# A minibinder against a Priestia B12-binding domain

The target is a cobalamin B12-binding domain-containing protein from Priestia. Each substitution's effect is inferred from computed structures, so neither structures nor outcomes are measured.

Target sequence: MLQRNRALLFCIEGEEHYLGIKMIAGLMREQGWEVKNLGANLPLPFALKSIERWDPDVVYLSISQVQLLPDLQKYIAEIESMPQHPLVLVGSRLLNTHDLSASGSSKIIFINHIQAFKD

Starting binder: MKKKLKEGESVVQNLIYPGGRKFQLRAPAFDDEEGMRELMKLLLSFIEYILKNPDPDDSDADYPPGVEEV

Predicted structure:
Amino acid sequence: MLQRNRALLFCIEGEEHYLGIKMIAGLMREQGWEVKNLGANLPLPFALKSIERWDPDVVYLSISQVQLLPDLQKYIAEIESMPQHPLVLVGSRLLNTHDLSASGSSKIIFINHIQAFKD
Amino acid sequence: MKKKLKEGESVVQNLIYPGGRKFQLRAPAFDDEEGMRELMKLLLSFIEYILKNPDPDDSDADYPPGVEEV
């Protein structure tokens, strides 16, 4: 079976800011990726089921609220324990003020907000 | 009407691996959504690279243009 570029996108439970992942999903589709955007406020059991059923290459998690960081760790731990072991991207502005890398595995990448720089 | 590239400006996104390795994706800035599209192309190019090369510690790594380990 040839390499597929499949991405599953969602905001973790409690996170309602979905417009960012909607834009990201659209841009990924423009680049030929197969995308399932499950939207905001997605409970962990549903996320795990979706990963199991669809077998994405990439899972993109969105979080922007500091009080949800303990829940993020649960998502990371449970997804890492799955045999599918997808590449996990965590998109968050919180990376500018919090060190999220302490409980890392080799397949989780943290992505901060896009910022403009003057060269 | 095409938006003009802003001279001397770029948009940057950082990717942080566990353990502290950092990569910086840099694309030219635009006045509108074109900057987001360019950065998304670069991000996806890097993600495809990672999926094919799961260990980016390869000393011969040839990262996509616009990607730099910092």

The 70-residue binder lays its first strand alongside target Phe110 to Phe117, pairing backbone to backbone. Its helix covers a hydrophobic patch that includes target Ile24, Leu27, Met28, Trp33 and Leu87. Each trial alters the best binder so far, called the reference, initially this one.

## The strand and the helix

Problem: Binder Val12 pairs with target Gln115 and rests on Phe117, while binder Gln13 touches target Ile111 and Ile114 and hydrogen-bonds to Asn112. Does p.Val12Ala + p.Gln13Phe reduce predicted binding?

Solution: No, predicted binding holds, and the reference stays. Ala12 makes little contact, but Phe13 lies against target Ile111 and His113. Its ring may offset the lost hydrogen bonds.

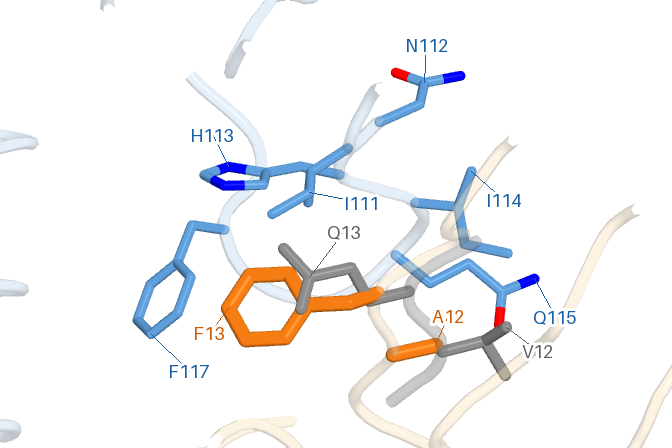
The p.Val12Ala + p.Gln13Phe site, with old side chains gray, new ones orange and target residues, including Ile111, His113 and Phe117, blue. The close-ups each come from a single predicted structure, whose polar contacts are dashed; only those that persist from model to model count as bonds in the text.

Problem: In the strand, binder Glu9 grazes target Phe117 and Ile16 pairs with Phe110. In the helix, binder Ile47 contacts target Trp33, Leu87 and Leu89, and Leu51 contacts Leu87. Say what p.Glu9Asp + p.Ile16Asn + p.Ile47Arg + p.Leu51Phe does to the modelled interaction.

Solution: It loosens the modelled interaction greatly and is dropped. No reliable pose emerges. Burying arginine's charge among hydrophobic residues is one plausible cause.

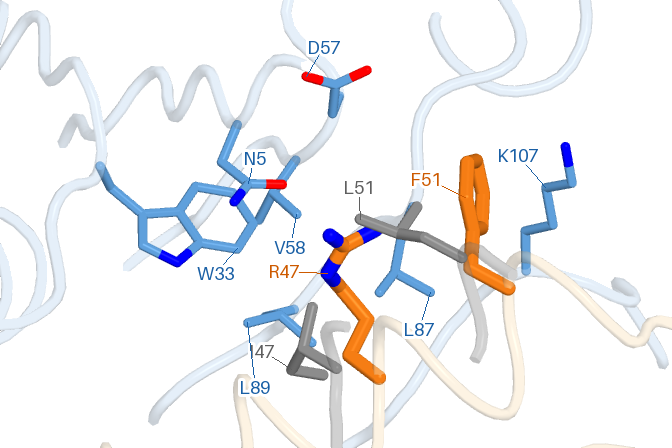
The p.Ile47Arg + p.Leu51Phe site, with target Trp33, Leu87 and Leu89.

Problem: Binder Arg26, in the second strand, forms a salt bridge with target Asp119, and helix residue Leu44 sits against target Met28, Gln31 and Trp33. Claim: p.Arg26Asn + p.Leu44Tyr gives a better predicted binder than the reference. Agree or disagree?

Solution: Disagree; it is predicted to bind far worse and is discarded. Its placement is uncertain. Losing the salt bridge or burying tyrosine's hydroxyl could be responsible.

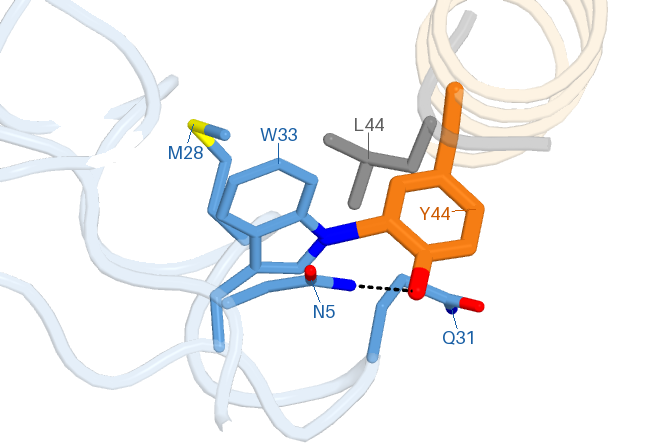
The p.Leu44Tyr site, with target Met28, Gln31 and Trp33.

## The strand's end and the Leu87 patch

Problem: Binder Pro18, just past the first strand, touches target Ile108, and Ile47 faces target Trp33, Leu87 and Leu89. Does p.Pro18Asn + p.Ile47Ala weaken the predicted interaction?

Solution: No, the predicted interaction tightens greatly, and this becomes the reference. The binder shifts, losing some hydrogen bonds farther along the strand. Asn18 pairs with target Ile108 and bonds to the Lys107 backbone, while Ala47 only brushes its neighbours. Asparagine has the backbone NH that proline lacks, which may extend the pairing, and alanine may let the helix settle. Their shares are not separated.

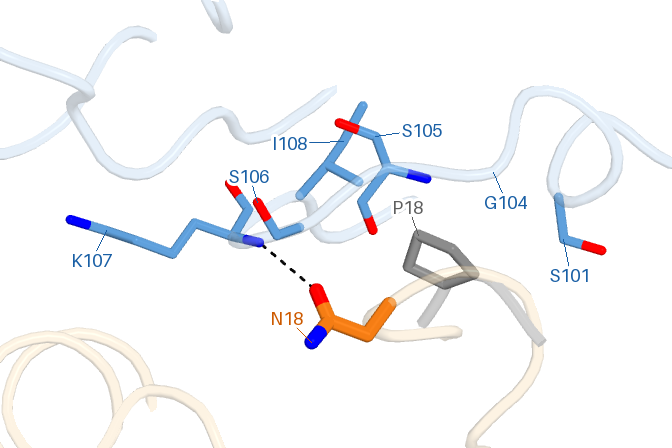
The p.Pro18Asn site, with target Ser106, Lys107 and Ile108.

Problem: In the helix, binder Met40 contacts target Ile24 and Leu27, and Ala47 skims target Trp33, Val58 and Leu87. After p.Met40Ile + p.Ala47Trp, is the binder expected to bind more or less avidly?

Solution: Less avidly, the prediction suggests, so the reference stays. Trp47 reaches target Met28, Tyr60, Leu89 and Ile111, but Ile40 loses Ile24, and binder Glu48 leaves target Asn5. The bulky ring may disturb the helix's seating, or isoleucine may lack methionine's reach.

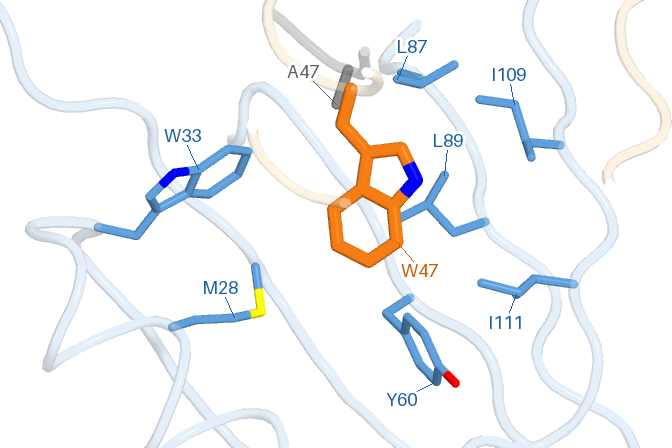
The p.Ala47Trp site, with target Met28, Tyr60, Leu89 and Ile111.

Problem: Binder Asn18 bonds to the backbone of target Lys107 and Ile108, and Asp32, early in the helix, touches target Phe117. Does p.Asn18Pro + p.Asp32Leu reduce predicted binding?

Solution: Yes, it reduces predicted binding and is set aside. The binder shifts, Pro18 touches target Ser105 and Ile108 without hydrogen bonds, and Leu32 finds no lasting partner. This fits a role for the backbone NH at 18, though Leu32 may also matter.

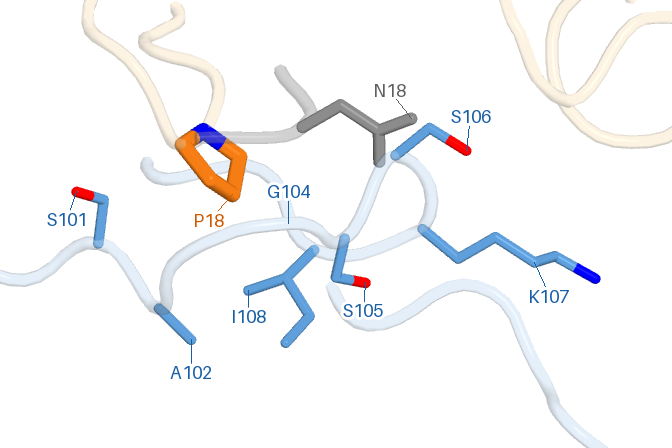
The p.Asn18Pro site, with target Ser105, Lys107 and Ile108.

## Along the helix

Problem: Binder Gly20, in the second strand, grazes target Ser101, and helix residue Arg37 forms a salt bridge with target Glu30. Say what p.Gly20Thr + p.Arg37Tyr does to the modelled interaction.

Solution: Nothing notable; the modelled interaction holds, as does the reference. Thr20 makes no lasting contact, and Tyr37 lies on target Leu27. The salt bridge appears replaceable, perhaps by this packing.

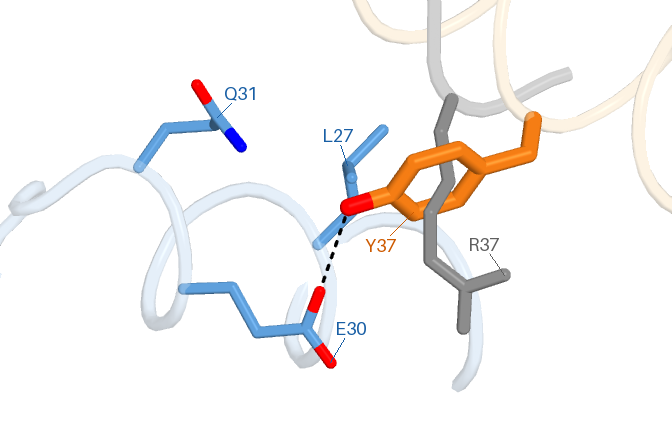
The p.Arg37Tyr site, with target Leu27, Glu30 and Gln31.

Problem: Binder Asn18 pairs with target Ile108, Leu44 meets Met28, Gln31 and Trp33, and Ile50 and Leu51 cover target Leu87, with Leu51 also touching Asp57. Claim: p.Asn18Tyr + p.Leu44Phe + p.Ile50Leu + p.Leu51Tyr improves predicted binding. Agree or disagree?

Solution: Disagree; predicted binding is far worse, and the variant is dropped. It has no dependable pose. The added rings may together crowd the interface, but none can be singled out.

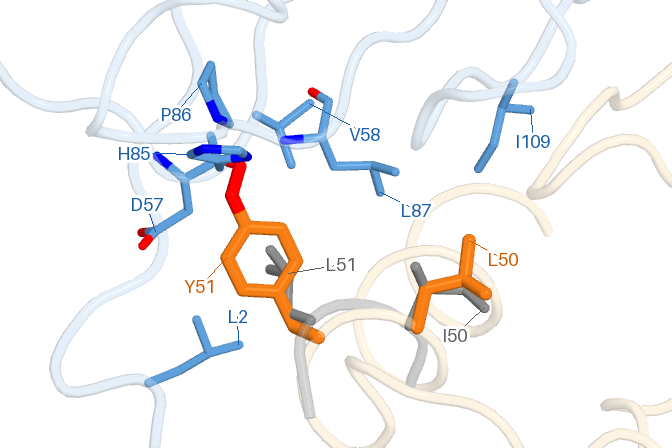
The p.Ile50Leu + p.Leu51Tyr site, with target Asp57, Val58 and Leu87.

Problem: Binder Tyr17 lies along target Lys107 to Ile109, Leu43 contacts Leu89 and Ile111, Leu44 contacts Met28, Gln31 and Trp33, and loop residue Pro54 touches target Lys107. Does p.Tyr17Ile + p.Leu43Met + p.Leu44Gln + p.Pro54Lys weaken the predicted interaction?

Solution: Yes, it sharply weakens the predicted interaction and is not kept. No convincing complex appears. Polar glutamine in a hydrophobic patch, or lysine beside target Lys107, could contribute.

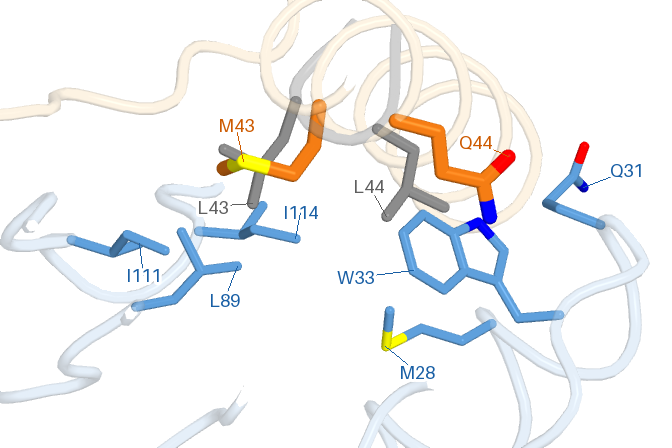
The p.Leu43Met + p.Leu44Gln site, with target Met28, Trp33, Leu89 and Ile111.

Problem: Binder Lys41 touches target Gln31, which Leu44 contacts along with Met28 and Trp33. After p.Lys41Ile + p.Leu44Phe, is binding expected to be more or less avid?

Solution: Apparently neither; predicted binding looks unchanged, and the reference stays. Ile41 adds contact with target Leu27, and Phe44 spreads onto Ile24 and Leu27. Phenylalanine can fit here, so it probably does not explain its earlier poor result alone.

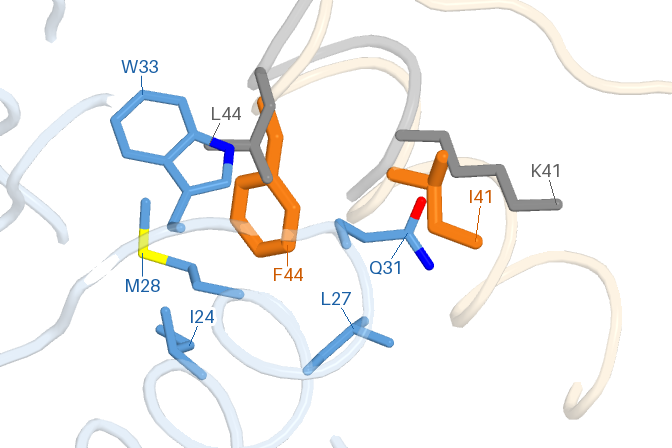
The p.Lys41Ile + p.Leu44Phe site, with target Ile24, Leu27, Gln31 and Trp33.

## The strand and the loops

Problem: Binder Ile16 pairs with target Phe110, while strand residue Val11 and loop residues Asp58 and Ala61 lack stable target contacts. Does p.Val11Leu + p.Ile16Thr + p.Asp58Pro + p.Ala61Pro reduce predicted binding?

Solution: No, it increases predicted binding, giving a new reference. Leu11 reaches target Ile114, Thr16 keeps its pairing, and binder Val12 and Asn14 regain backbone bonds to target Gln115 and Asn112. Leucine's longer reach may steady the strand. The prolines make no lasting target contact, though they could stiffen their loop.

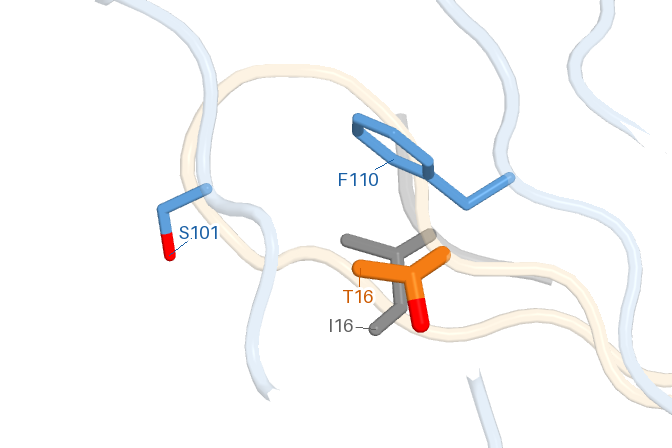
The p.Ile16Thr site, with target Ser101 and Phe110.

Problem: Binder Ser10 pairs with target Phe117, Met40 contacts Ile24 and Leu27, Leu44 contacts Met28, Gln31 and Trp33, and Leu51 contacts Asp57 and Leu87. Say what p.Ser10Tyr + p.Met40Leu + p.Leu44Ile + p.Leu51Asp does to the modelled interaction.

Solution: It loosens the modelled interaction greatly and is discarded. The binder shifts. Tyr10 adds contact with target Asp119 and Asp51 forms a salt bridge with target Lys107, but Leu40 keeps only Leu27, Ile44 keeps only Trp33, and binder Ile50 leaves target Leu87. The lost hydrophobic packing probably outweighs the gains.

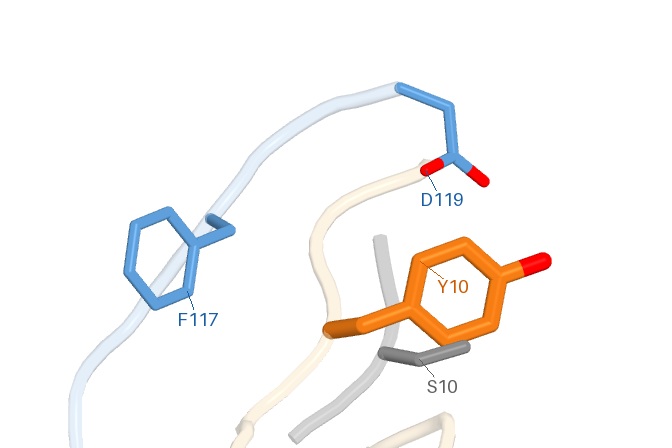
The p.Ser10Tyr site, with target Phe117 and Asp119.

Problem: Binder Pro28, in a loop, and Asp32, in the helix, have no consistent target contact in this reference. Claim: p.Pro28Lys + p.Asp32Met gives a better predicted binder. Agree or disagree?

Solution: Agree, it is predicted to bind better and becomes the reference. Lys28 only grazes target Asp119, and Met32 has no lasting partner. The contacts do not explain the gain, though a more positive binder might suit the nearby aspartate.

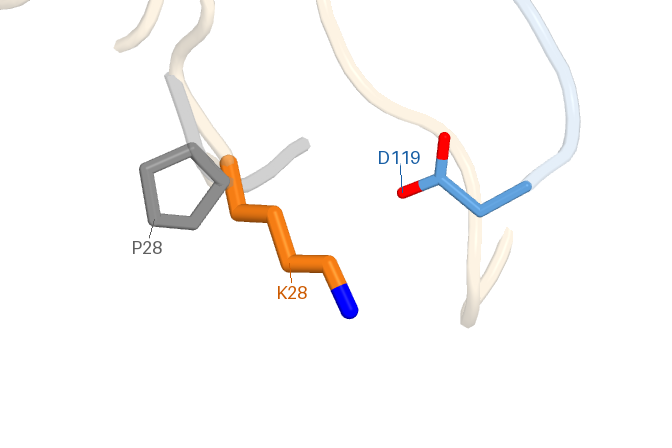
The p.Pro28Lys site, with target Asp119.

## The middle of the strand and helix

Problem: Binder Asn14 pairs with target Asn112, and Leu44 rests on target Met28, Gln31 and Trp33. Does p.Asn14Gly + p.Leu44Ile weaken the predicted interaction?

Solution: No, the predicted interaction is essentially unaffected, and the reference stays. Gly14 keeps the backbone pairing, which needs no side chain. Ile44 retains leucine's partners and adds target Leu27, suggesting that isoleucine alone does not account for its earlier poor result.

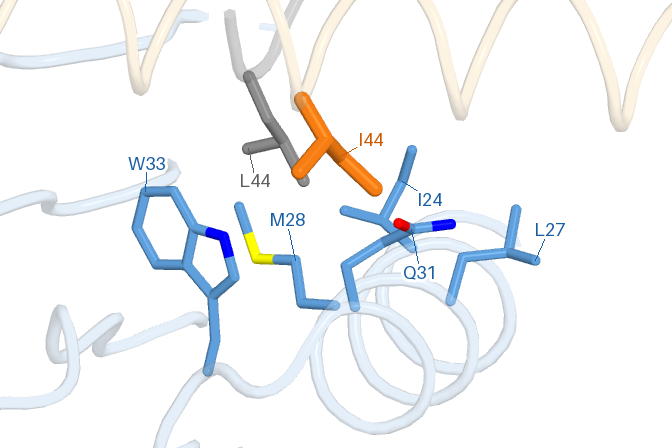
The p.Leu44Ile site, with target Leu27, Met28, Gln31 and Trp33.

Problem: Binder Asn18 pairs with target Ile108, Lys41 touches Gln31, Ala47 grazes Leu87 and Ile50 rests on it. After p.Asn18Ser + p.Lys41Arg + p.Ala47Asp + p.Ile50Val, is binding expected to be more or less avid?

Solution: Far less avid, by prediction, so the variant is dropped. No trustworthy pose is found. Like arginine before it, Asp47 would put a charge against a hydrophobic surface, a plausible but unisolated cause.

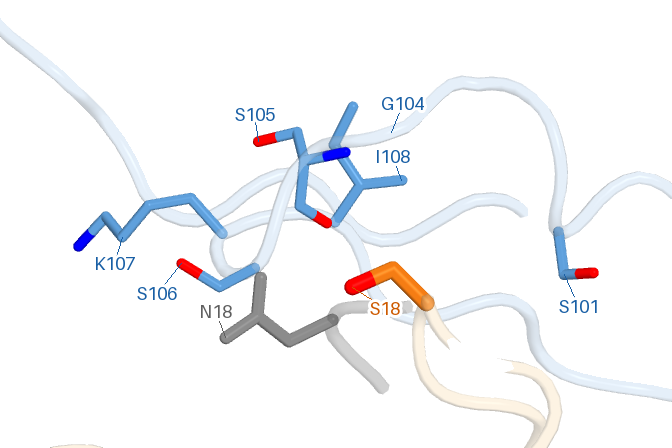
The p.Asn18Ser site, with target Ser106, Lys107 and Ile108.

Problem: Binder Leu15, in the strand, contacts target Ile109 and Ile111, and Met40 spans target Ile24, Leu27 and Met28. Does p.Leu15Val + p.Met40Gln reduce predicted binding?

Solution: Yes, it reduces predicted binding, and the reference stays. Val15 keeps its partners, but Gln40 retains only Ile24. As with isoleucine and leucine, replacing methionine shrinks this contact, suggesting that length and hydrophobicity both matter.

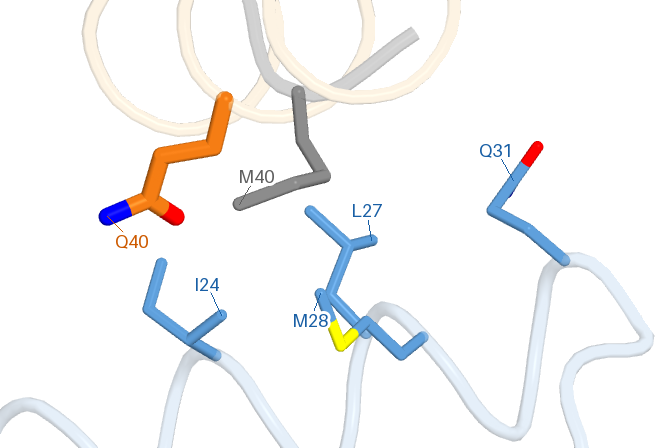
The p.Met40Gln site, with target Ile24, Leu27 and Met28.

## What the target wants

The best design, predicted to bind far better than the start, carries p.Val11Leu + p.Ile16Thr + p.Pro18Asn + p.Pro28Lys + p.Asp32Met + p.Ile47Ala + p.Asp58Pro + p.Ala61Pro.

Final binder: MKKKLKEGESLVQNLTYNGGRKFQLRAKAFDMEEGMRELMKLLLSFAEYILKNPDPDPSDPDYPPGVEEV

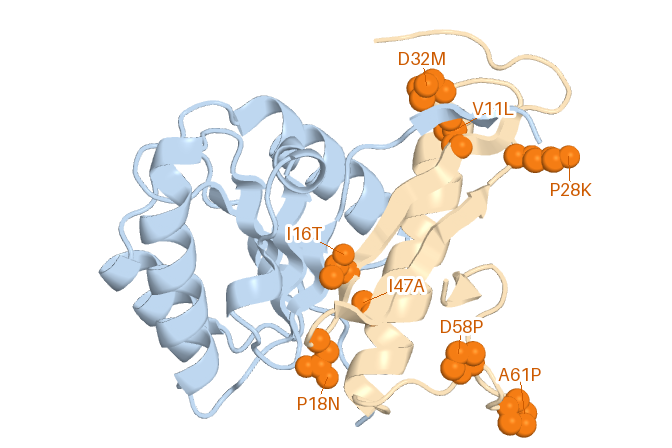
The final complex, with the target pale blue, the binder pale orange and side chains that differ from the start as orange spheres.

The predictions favor a binder strand paired along target Ile108 to Asp119, with asparagine rather than proline at binder position 18. Binder Leu11, Leu15 and Tyr17 supply packing against target Ile114, Ile111 and Ile109.

On the binder's helix, they favor methionine at 40 for target Ile24, Leu27 and Met28, and leucine, isoleucine or phenylalanine at 44 for Met28 and Trp33. They also favor a small nonpolar residue at 47, with aliphatic side chains at 50 and 51 over target Leu87. Binder Arg26 keeps its salt bridge to target Asp119, while positions 37 and 41 appear more forgiving.

The predictions argue against charges at binder positions 47 and 51, polar groups at 40 and 44, and tryptophan at 47. Because the substitutions always come in combination, each preference remains an inference.